The nanobody covered a surface of the metal-sulfur cluster assembly factor made up of loops rich in proline and phenylalanine, part of a helix and the neighbouring strands. All structures and binding effects described here were computed estimates, which experiments would have to confirm.

Target sequence: MPTKEEVTNVLKQVKDPEIGMDIITLNLVYEVRVENGSVYIRMTFTTPFCPYGPALVDDMKKRVRALEGVSDVNVEVVFDPPWQPSEELRVMFGIGVR

Starting nanobody: QVQLQESGGGLVQAGGSLRLSCAASGSSFIFDWMGWYRQAPGKEREFVAAISSSGTILYRDSVKGRFTISRDNAKNTVYLQMNSLKPEDTAVYYCAALYIERYEYYVYWGQGTQVTVSS

Computed backbone of the complex, before any changes:
Amino acid sequence: MPTKEEVTNVLKQVKDPEIGMDIITLNLVYEVRVENGSVYIRMTFTTPFCPYGPALVDDMKKRVRALEGVSDVNVEVVFDPPWQPSEELRVMFGIGVR
Amino acid sequence: QVQLQESGGGLVQAGGSLRLSCAASGSSFIFDWMGWYRQAPGKEREFVAAISSSGTILYRDSVKGRFTISRDNAKNTVYLQMNSLKPEDTAVYYCAALYIERYEYYVYWGQGTQVTVSS
């Protein structure tokens, strides 16, 4: 059966192509739940209209679906509240709402 | 069929102003977010501004204080007032709209309107 850690490790391979950092490090993934073979992910993007968003969701689903024992993957994209970078990202790298 | 139509682009001198409008048709719903991206030649499309149906506003840092976004939910229209324009603001400006239903994430794009700022 897949674990939350196995799913999270797969998600670390998914990068925001505008920033070049993975979606876990950017704090874009808010929740991961794994129950039996069902995976639920609640997440966001750095902006509401990320042009890469649909492709990233498809890539995430494909990668997580490839884990042994996964039967379905549900991704909920939310923007309330809008994403905000961590203090480190904002100050050290100048990353904000893009 | 949802369609977004931009208007208000053109040629303007540096320091000048333009007001962009984008009207959405073909939907019976209010979009969760409406906003603007822009693309200059040889560059990737970049975020400019967005406004939610509840009035939450986001700006790209480089336009904050110069650009003002607003929307009219009854007309399904978003506006971008662009003041103190600079040559680096030259781009095709694309309207975008976002509609979300739990696991469904729908992004719609307009055809773009050219904004050219001469020095």

Residues were numbered sequentially along each chain, not by an antibody scheme. Each mutant was compared with its parent, the best design at that point.

## Mutant 1: L98I and R102I

The CDR3 mutations L98I and R102I were predicted to be harmful. Binder Leu98 had rested against target Pro48, Phe49 and Phe79, whereas Arg102 only grazed a target strand. The mutant could not be placed reliably on the target, and neither mutation could be blamed alone.

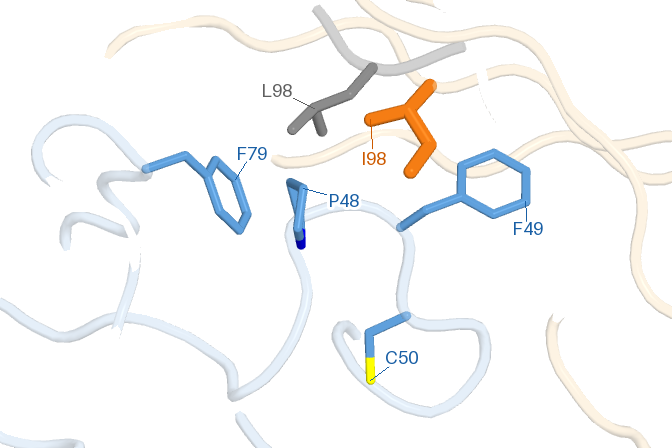
L98I is shown near target Pro48, Phe49 and Phe79, with the old side chain gray, the new one orange and target residues blue. Each close-up shows one of several predicted models, with close polar atoms joined by dashes; the text follows the consensus of the predictions, so the two can differ.

## Mutant 2: M34Q and A50E

Combining M34Q in CDR1 with A50E in CDR2 gave a predicted gain. Binder Glu50 kept alanine's contact with target Phe49, reached Pro48 and formed a salt bridge with target Arg98, while binder position 34 stayed marginal. Elsewhere, binder Ser54 and Trp109 gained hydrogen bonds, Tyr105 lost one, and some packing disappeared. Charge pairing was a plausible cause, although the mutations were not separated. Both were carried forward.

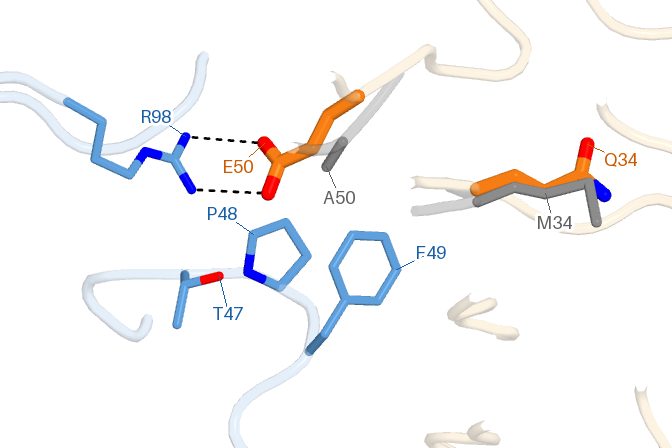
A50E and M34Q are shown with target Thr47, Pro48, Phe49 and Arg98.

## Mutant 3: N98 in place of L98

With L98N in CDR3, the modelled interaction got stronger. Leucine's packing against target Pro48, Phe49 and Phe79 gave way to a hydrogen bond from asparagine to the Pro48 backbone, and binder Tyr105 regained its own bond to that backbone. An amide may have suited this spot by satisfying a backbone polar group, which leucine cannot do. This mutant became the parent.

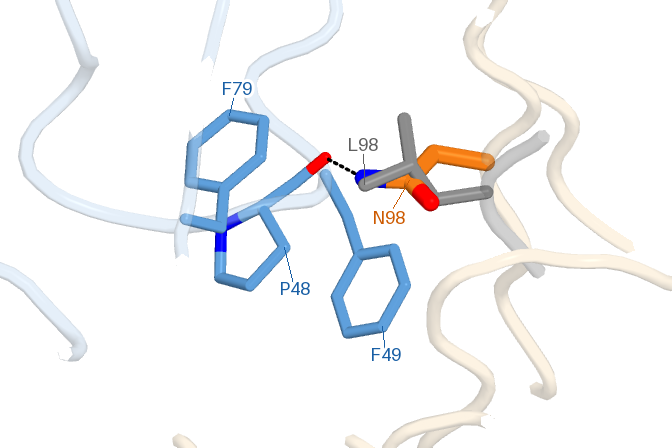
L98N is shown beside target Pro48, Phe49 and Phe79.

## Mutant 4: R102K

R102K in CDR3 was predicted to be harmless, though of no benefit. Arginine had brushed target Val75 and Glu76, and lysine brushed only Glu76. Exchanging one positive side chain for another at the rim probably mattered little, and the parent was kept.

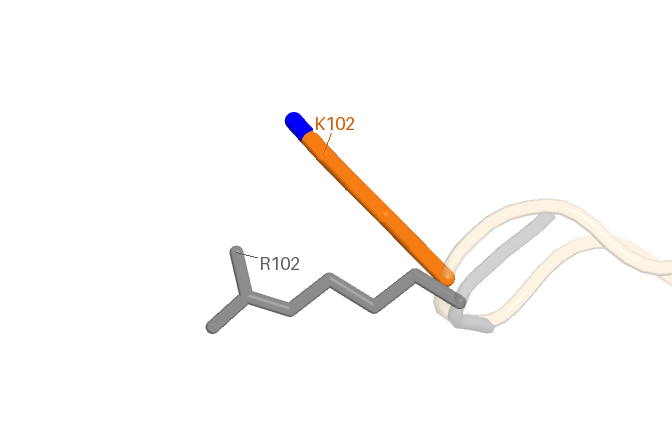
R102K is shown with no target residue near enough to be drawn.

## Mutant 5: Y103K

Computed binding went down with Y103K in CDR3. The tyrosine had lain across target strand residues Tyr40, Asn74, Val75 and Glu76, whereas lysine made only glancing contact with Lys61 and Asn74. A broad ring apparently covered this surface better than a flexible, charged chain.

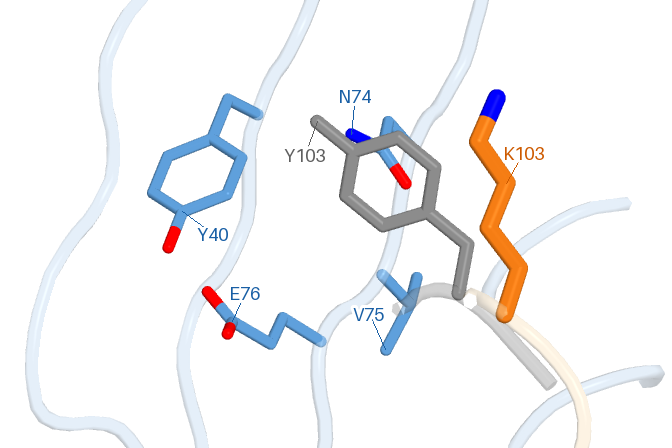
Y103K is shown with target Tyr40, Asn74, Val75 and Glu76.

## Mutant 6: Y105S

Y105S, also in CDR3, caused a large predicted loss. Binder Tyr105 had packed against target Phe45, Gly53, Pro54, Val77 and Phe79 and hydrogen-bonded to the Pro48 backbone, linking loop, helix and strand. No dependable model of the mutant complex emerged, but serine was presumably too short to fill this space.

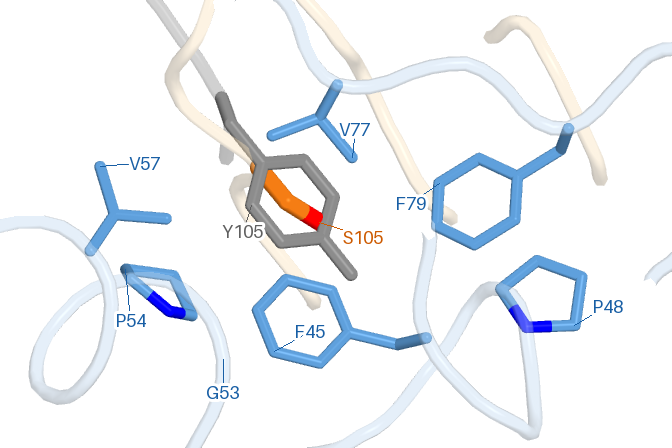
Y105S is laid onto the parent's pose among target Phe45, Pro48, Pro54, Val77 and Phe79.

## Mutant 7: Q34M, E50A and N98D

The modelled interaction became much weaker when the reversions Q34M and E50A accompanied N98D. Binder Ala50 lost the salt bridge to target Arg98 and the contact with Pro48. Binder Asp98 and Tyr105 both bonded to the backbone of target Phe49 instead of Pro48. A carboxylate beside this nonpolar loop may have been costly, but its effect was confounded with the reversions.

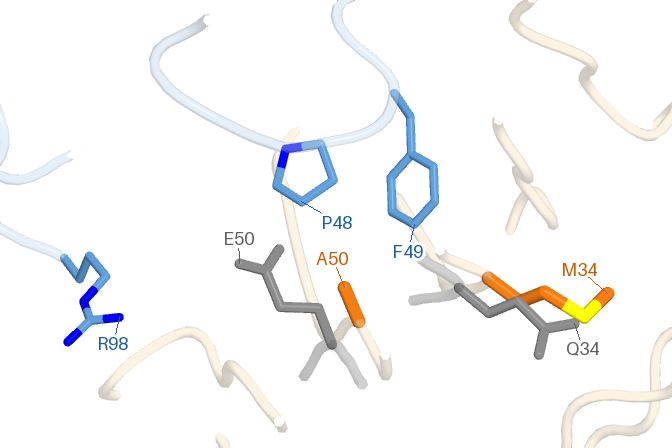
E50A and Q34M are shown near target Pro48, Phe49 and Arg98.

## Mutant 8: S54N

S54N in CDR2 was predicted to be harmful. In this comparison, serine and asparagine each made only slight contact with target Asp80, so the contacts did not explain the result.

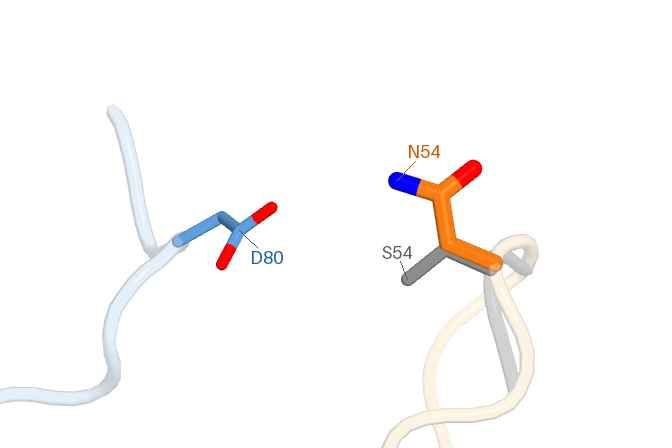
S54N is shown next to target Asp80.

## Mutant 9: Y103V and Y105M

Computed binding fell sharply with Y103V and Y105M in CDR3. Valine gave up the tyrosine's packing on the target strands. Methionine still met target Phe45, Gly53 and Phe79, but lost Pro54, Val77 and the hydrogen bond to Pro48. Binder Val107 also slipped off target Pro54. Hydrophobic character alone seemed a poor substitute for this pair of aromatic rings.

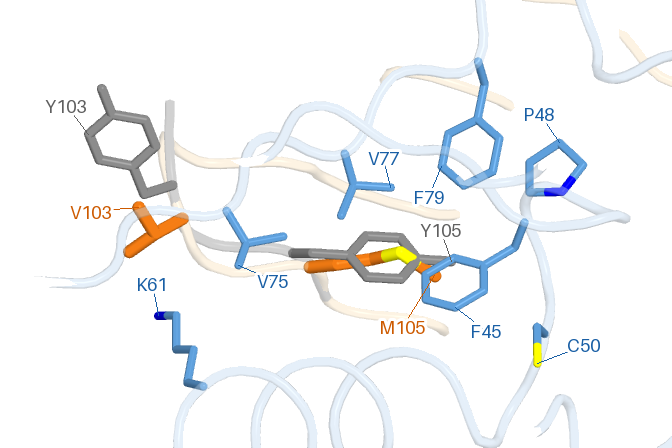
Y105M and Y103V are shown with target Phe45, Pro48, Lys61, Val75 and Phe79.

## Mutant 10: L58W and Y105I

A large predicted loss followed L58W in CDR2 with Y105I in CDR3. Tryptophan kept leucine's contact with target Pro82, although binder Trp33 lost its own. Isoleucine reached only target Pro54 and Phe79 and had no hydroxyl to offer. The earlier Y105S result made the missing tyrosine the likelier cause, without excluding L58W.

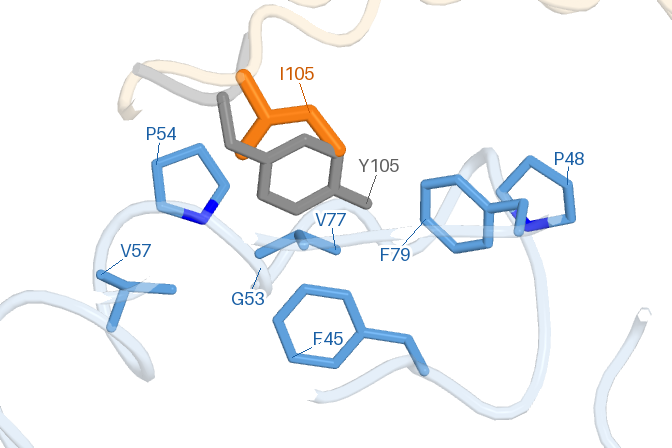
Y105I is shown among target Phe45, Pro48, Pro54, Val77 and Phe79.

## Mutant 11: E50A, L58E and N98L

Together, E50A and L58E in CDR2 and N98L in CDR3 were predicted to be very harmful. They removed the side chains that had paired with target Arg98, touched Pro82 and bonded to the Pro48 backbone, respectively. The mutant's position on the target was too uncertain to show what replaced these contacts.

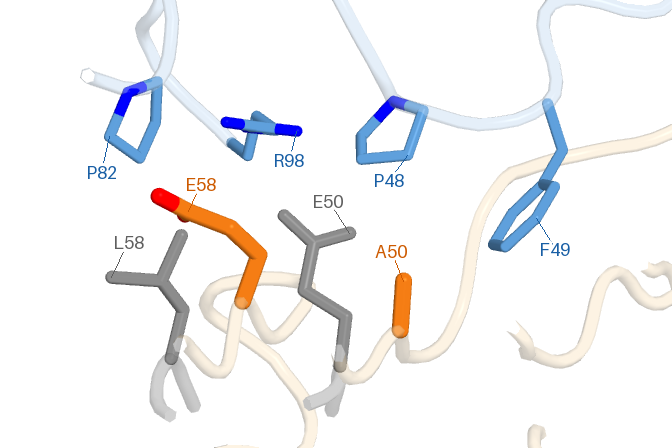
E50A and L58E are shown with target Pro48, Phe49, Pro82 and Arg98.

## Mutant 12: N98G

N98G alone made the modelled interaction much weaker. The amide that had bonded to the backbone of target Pro48 was gone, and no trustworthy pose was obtained. Lacking a side chain, glycine may have left a cavity or made CDR3 too flexible.

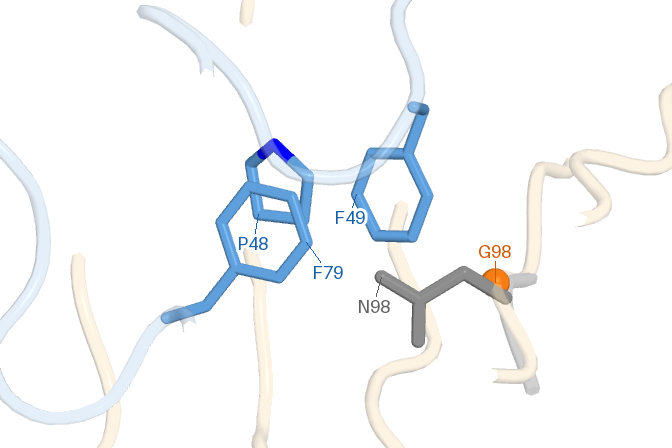
N98G is laid onto the parent's pose beside target Pro48, Phe49 and Phe79.

## Mutant 13: Q34M and E50A

The reversions Q34M and E50A, without further changes, gave a predicted loss. Binder Ala50 retained target Phe49 but lost Pro48 and the Arg98 salt bridge, while binder position 34 remained peripheral. The decline was milder than in mutant 7, suggesting that N98D had done additional harm there.

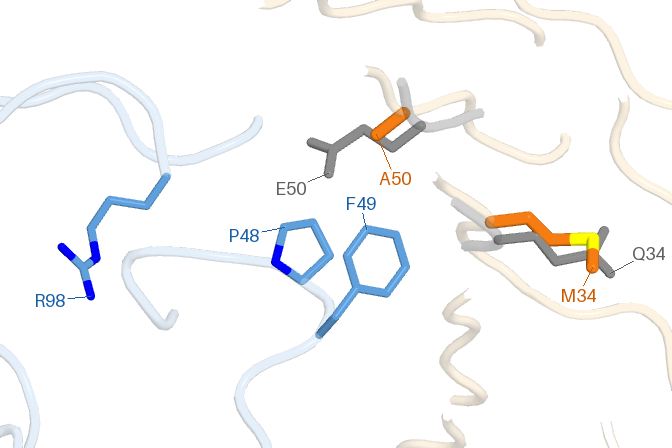
E50A and Q34M are shown alongside target Pro48, Phe49 and Arg98.

## Mutant 14: G35S and Y105T

Computed binding dropped steeply with G35S in CDR1 and Y105T in CDR3. Binder Gly35 had only skimmed target Phe49, in contrast to the extensive contacts of Tyr105. The complex could not be modelled with confidence. Threonine probably failed to fill the tyrosine's space, although crowding by the new serine was also possible.

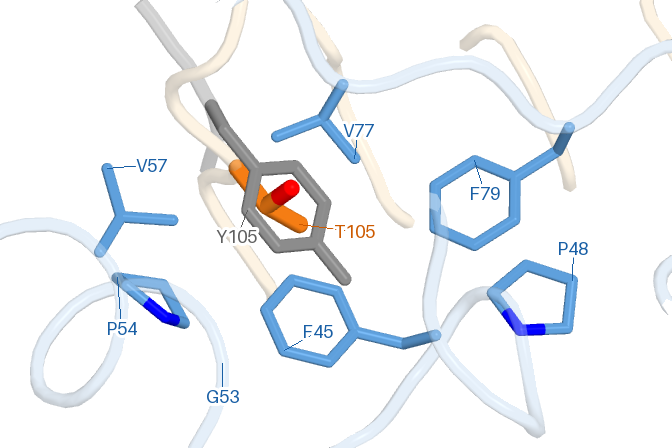
Y105T is laid onto the parent's pose among target Phe45, Pro48, Pro54, Val77 and Phe79.

## Mutant 15: W33L and A96V

Pairing W33L in CDR1 with A96V in CDR3 weakened the modelled interaction. Tryptophan had spanned target Pro48, Phe49, Phe79 and Pro82, but leucine reached only Pro48 and Phe49. Valine, like alanine, sat against target Phe49. Binder Phe47, Glu50 and Leu58 also lost packing, so either reduced coverage or added bulk could have disturbed the fit.

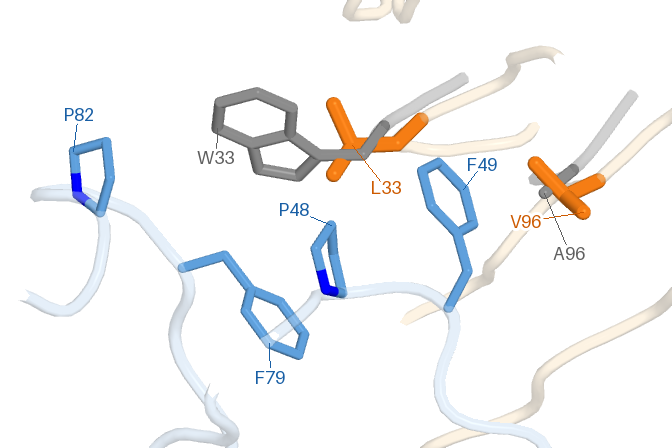
W33L and A96V are shown with target Pro48, Phe49, Phe79 and Pro82.

## Mutant 16: W33Y, L58E and N98A

W33Y, L58E and N98A, one in each CDR, were jointly predicted to be helpful. Binder Tyr33 preserved aromatic packing on target Pro48, Phe49 and Phe79, though not Pro82. Binder Glu58 also left Pro82 and lightly touched target Arg98, an opposite charge. Binder Ala98 replaced asparagine's hydrogen bond with packing on target Pro48 and Phe49, so that bond was dispensable in this setting. No single mutation could be credited, and all three passed into the new parent.

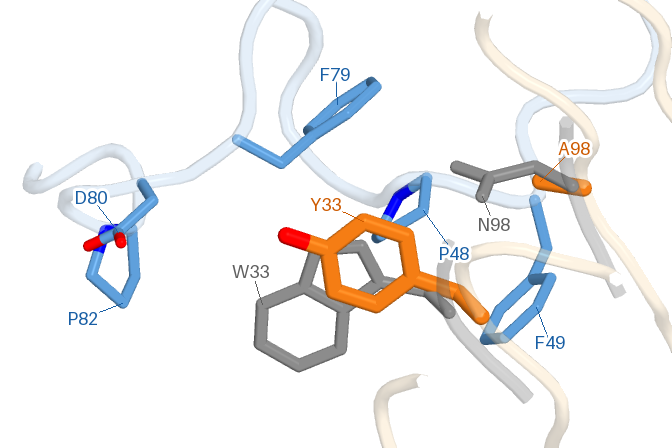
W33Y and N98A are shown with target Pro48, Phe49, Phe79, Asp80 and Pro82.

## Mutant 17: A96V and A97M

The adjacent CDR3 mutations A96V and A97M produced a predicted loss. Binder position 96 still packed against target Phe49, and position 97 still hardly met it. However, binder Trp109 lost its packing on target Phe49, as did Glu50 on Pro48. The larger side chains may have nudged the target loop away from these neighbours.

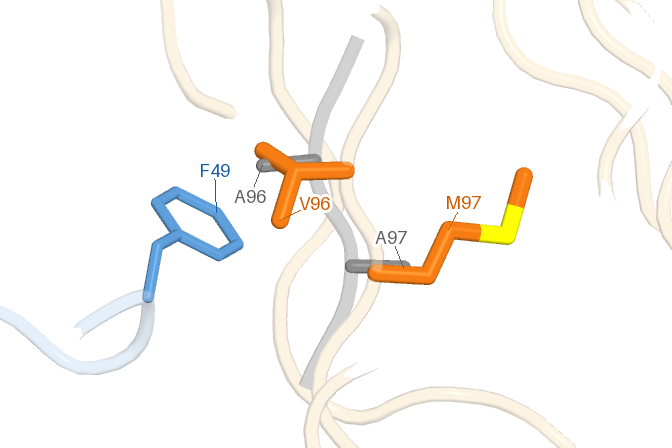
A96V and A97M are shown beside target Phe49.

## Mutant 18: Y59F, A98R and V107T

Computed binding went far down with Y59F in CDR2 and A98R and V107T in CDR3. Binder Tyr59 had made no consistent contact, but Ala98 had packed on target Pro48 and Phe49, and Val107 on target Phe49, Cys50 and Pro54. No reliable pose was found. A bulky charge and a new hydroxyl were plausibly ill suited to this nonpolar patch.

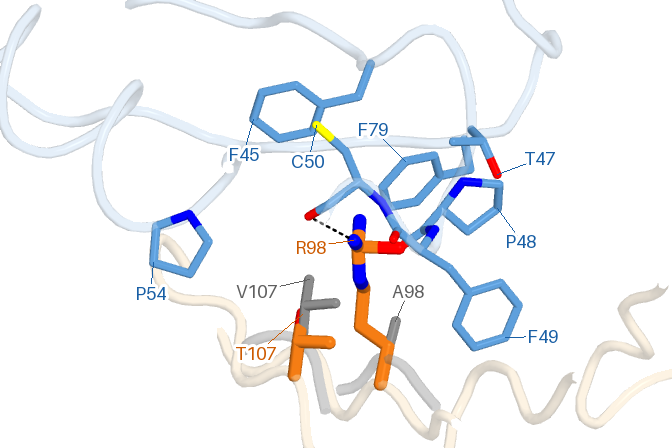
A98R and V107T are shown with target Pro48, Phe49, Cys50, Pro54 and Phe79.

## Mutant 19: E58D

E58D in CDR2 left computed binding essentially unchanged. Aspartate formed a salt bridge with target Arg98, which glutamate had only grazed. The cost of stripping water from the charges may have offset their attraction, and the parent was retained.

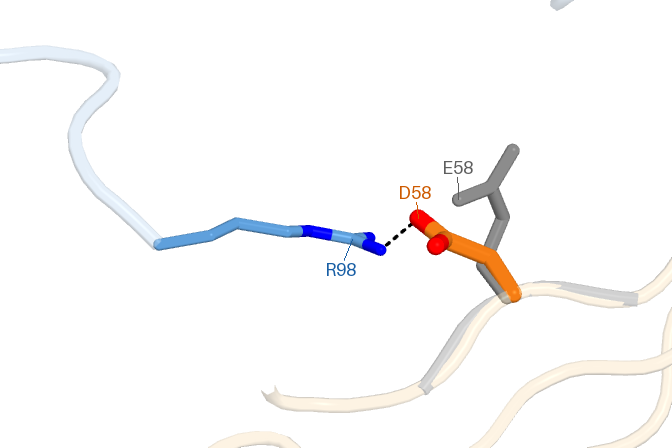
E58D is shown next to target Arg98.

## The resulting design

The best design was mutant 16, which carried W33Y, M34Q, A50E, L58E and L98A relative to the starting nanobody. Its predicted binding was far better than at the start, and its interface was modelled with confidence.

Final nanobody: QVQLQESGGGLVQAGGSLRLSCAASGSSFIFDYQGWYRQAPGKEREFVAEISSSGTIEYRDSVKGRFTISRDNAKNTVYLQMNSLKPEDTAVYYCAAAYIERYEYYVYWGQGTQVTVSS

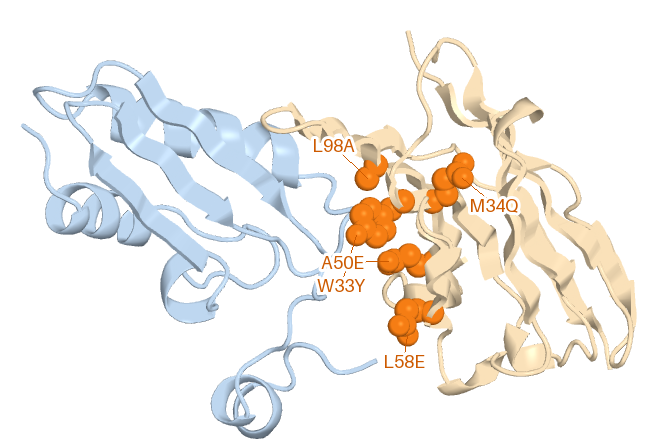
The final complex is shown with the target pale blue, the binder pale orange and side chains that differ from the start as orange spheres.

The predictions favored a binder that closely enclosed target Pro48 and Phe49. Binder Tyr33, Glu50, Ala96, Ala98 and Val107 surrounded this loop, while framework Tyr37 hydrogen-bonded to target Thr47 and Trp109 to the Phe49 backbone. Tyrosine was favored at binder position 105, where every mutant lacking it suffered a large predicted loss, and at position 103, over the target strands. An aromatic residue at binder position 33 maintained the reach to target Phe79.

At binder position 98, the models favored asparagine or, alongside other mutations, alanine. They disfavored glycine there, as well as combinations containing isoleucine, aspartate or arginine. Glutamates at binder positions 50 and 58 accompanied predicted gains, but neither was introduced alone, and salt bridges to target Arg98 were an unreliable guide: that of Glu50 was absent from the final model, and that of Asp58 brought no benefit. Overall, the predictions favored keeping the aromatic rings and avoiding extra bulk at binder positions 96 and 97, next to target Phe49.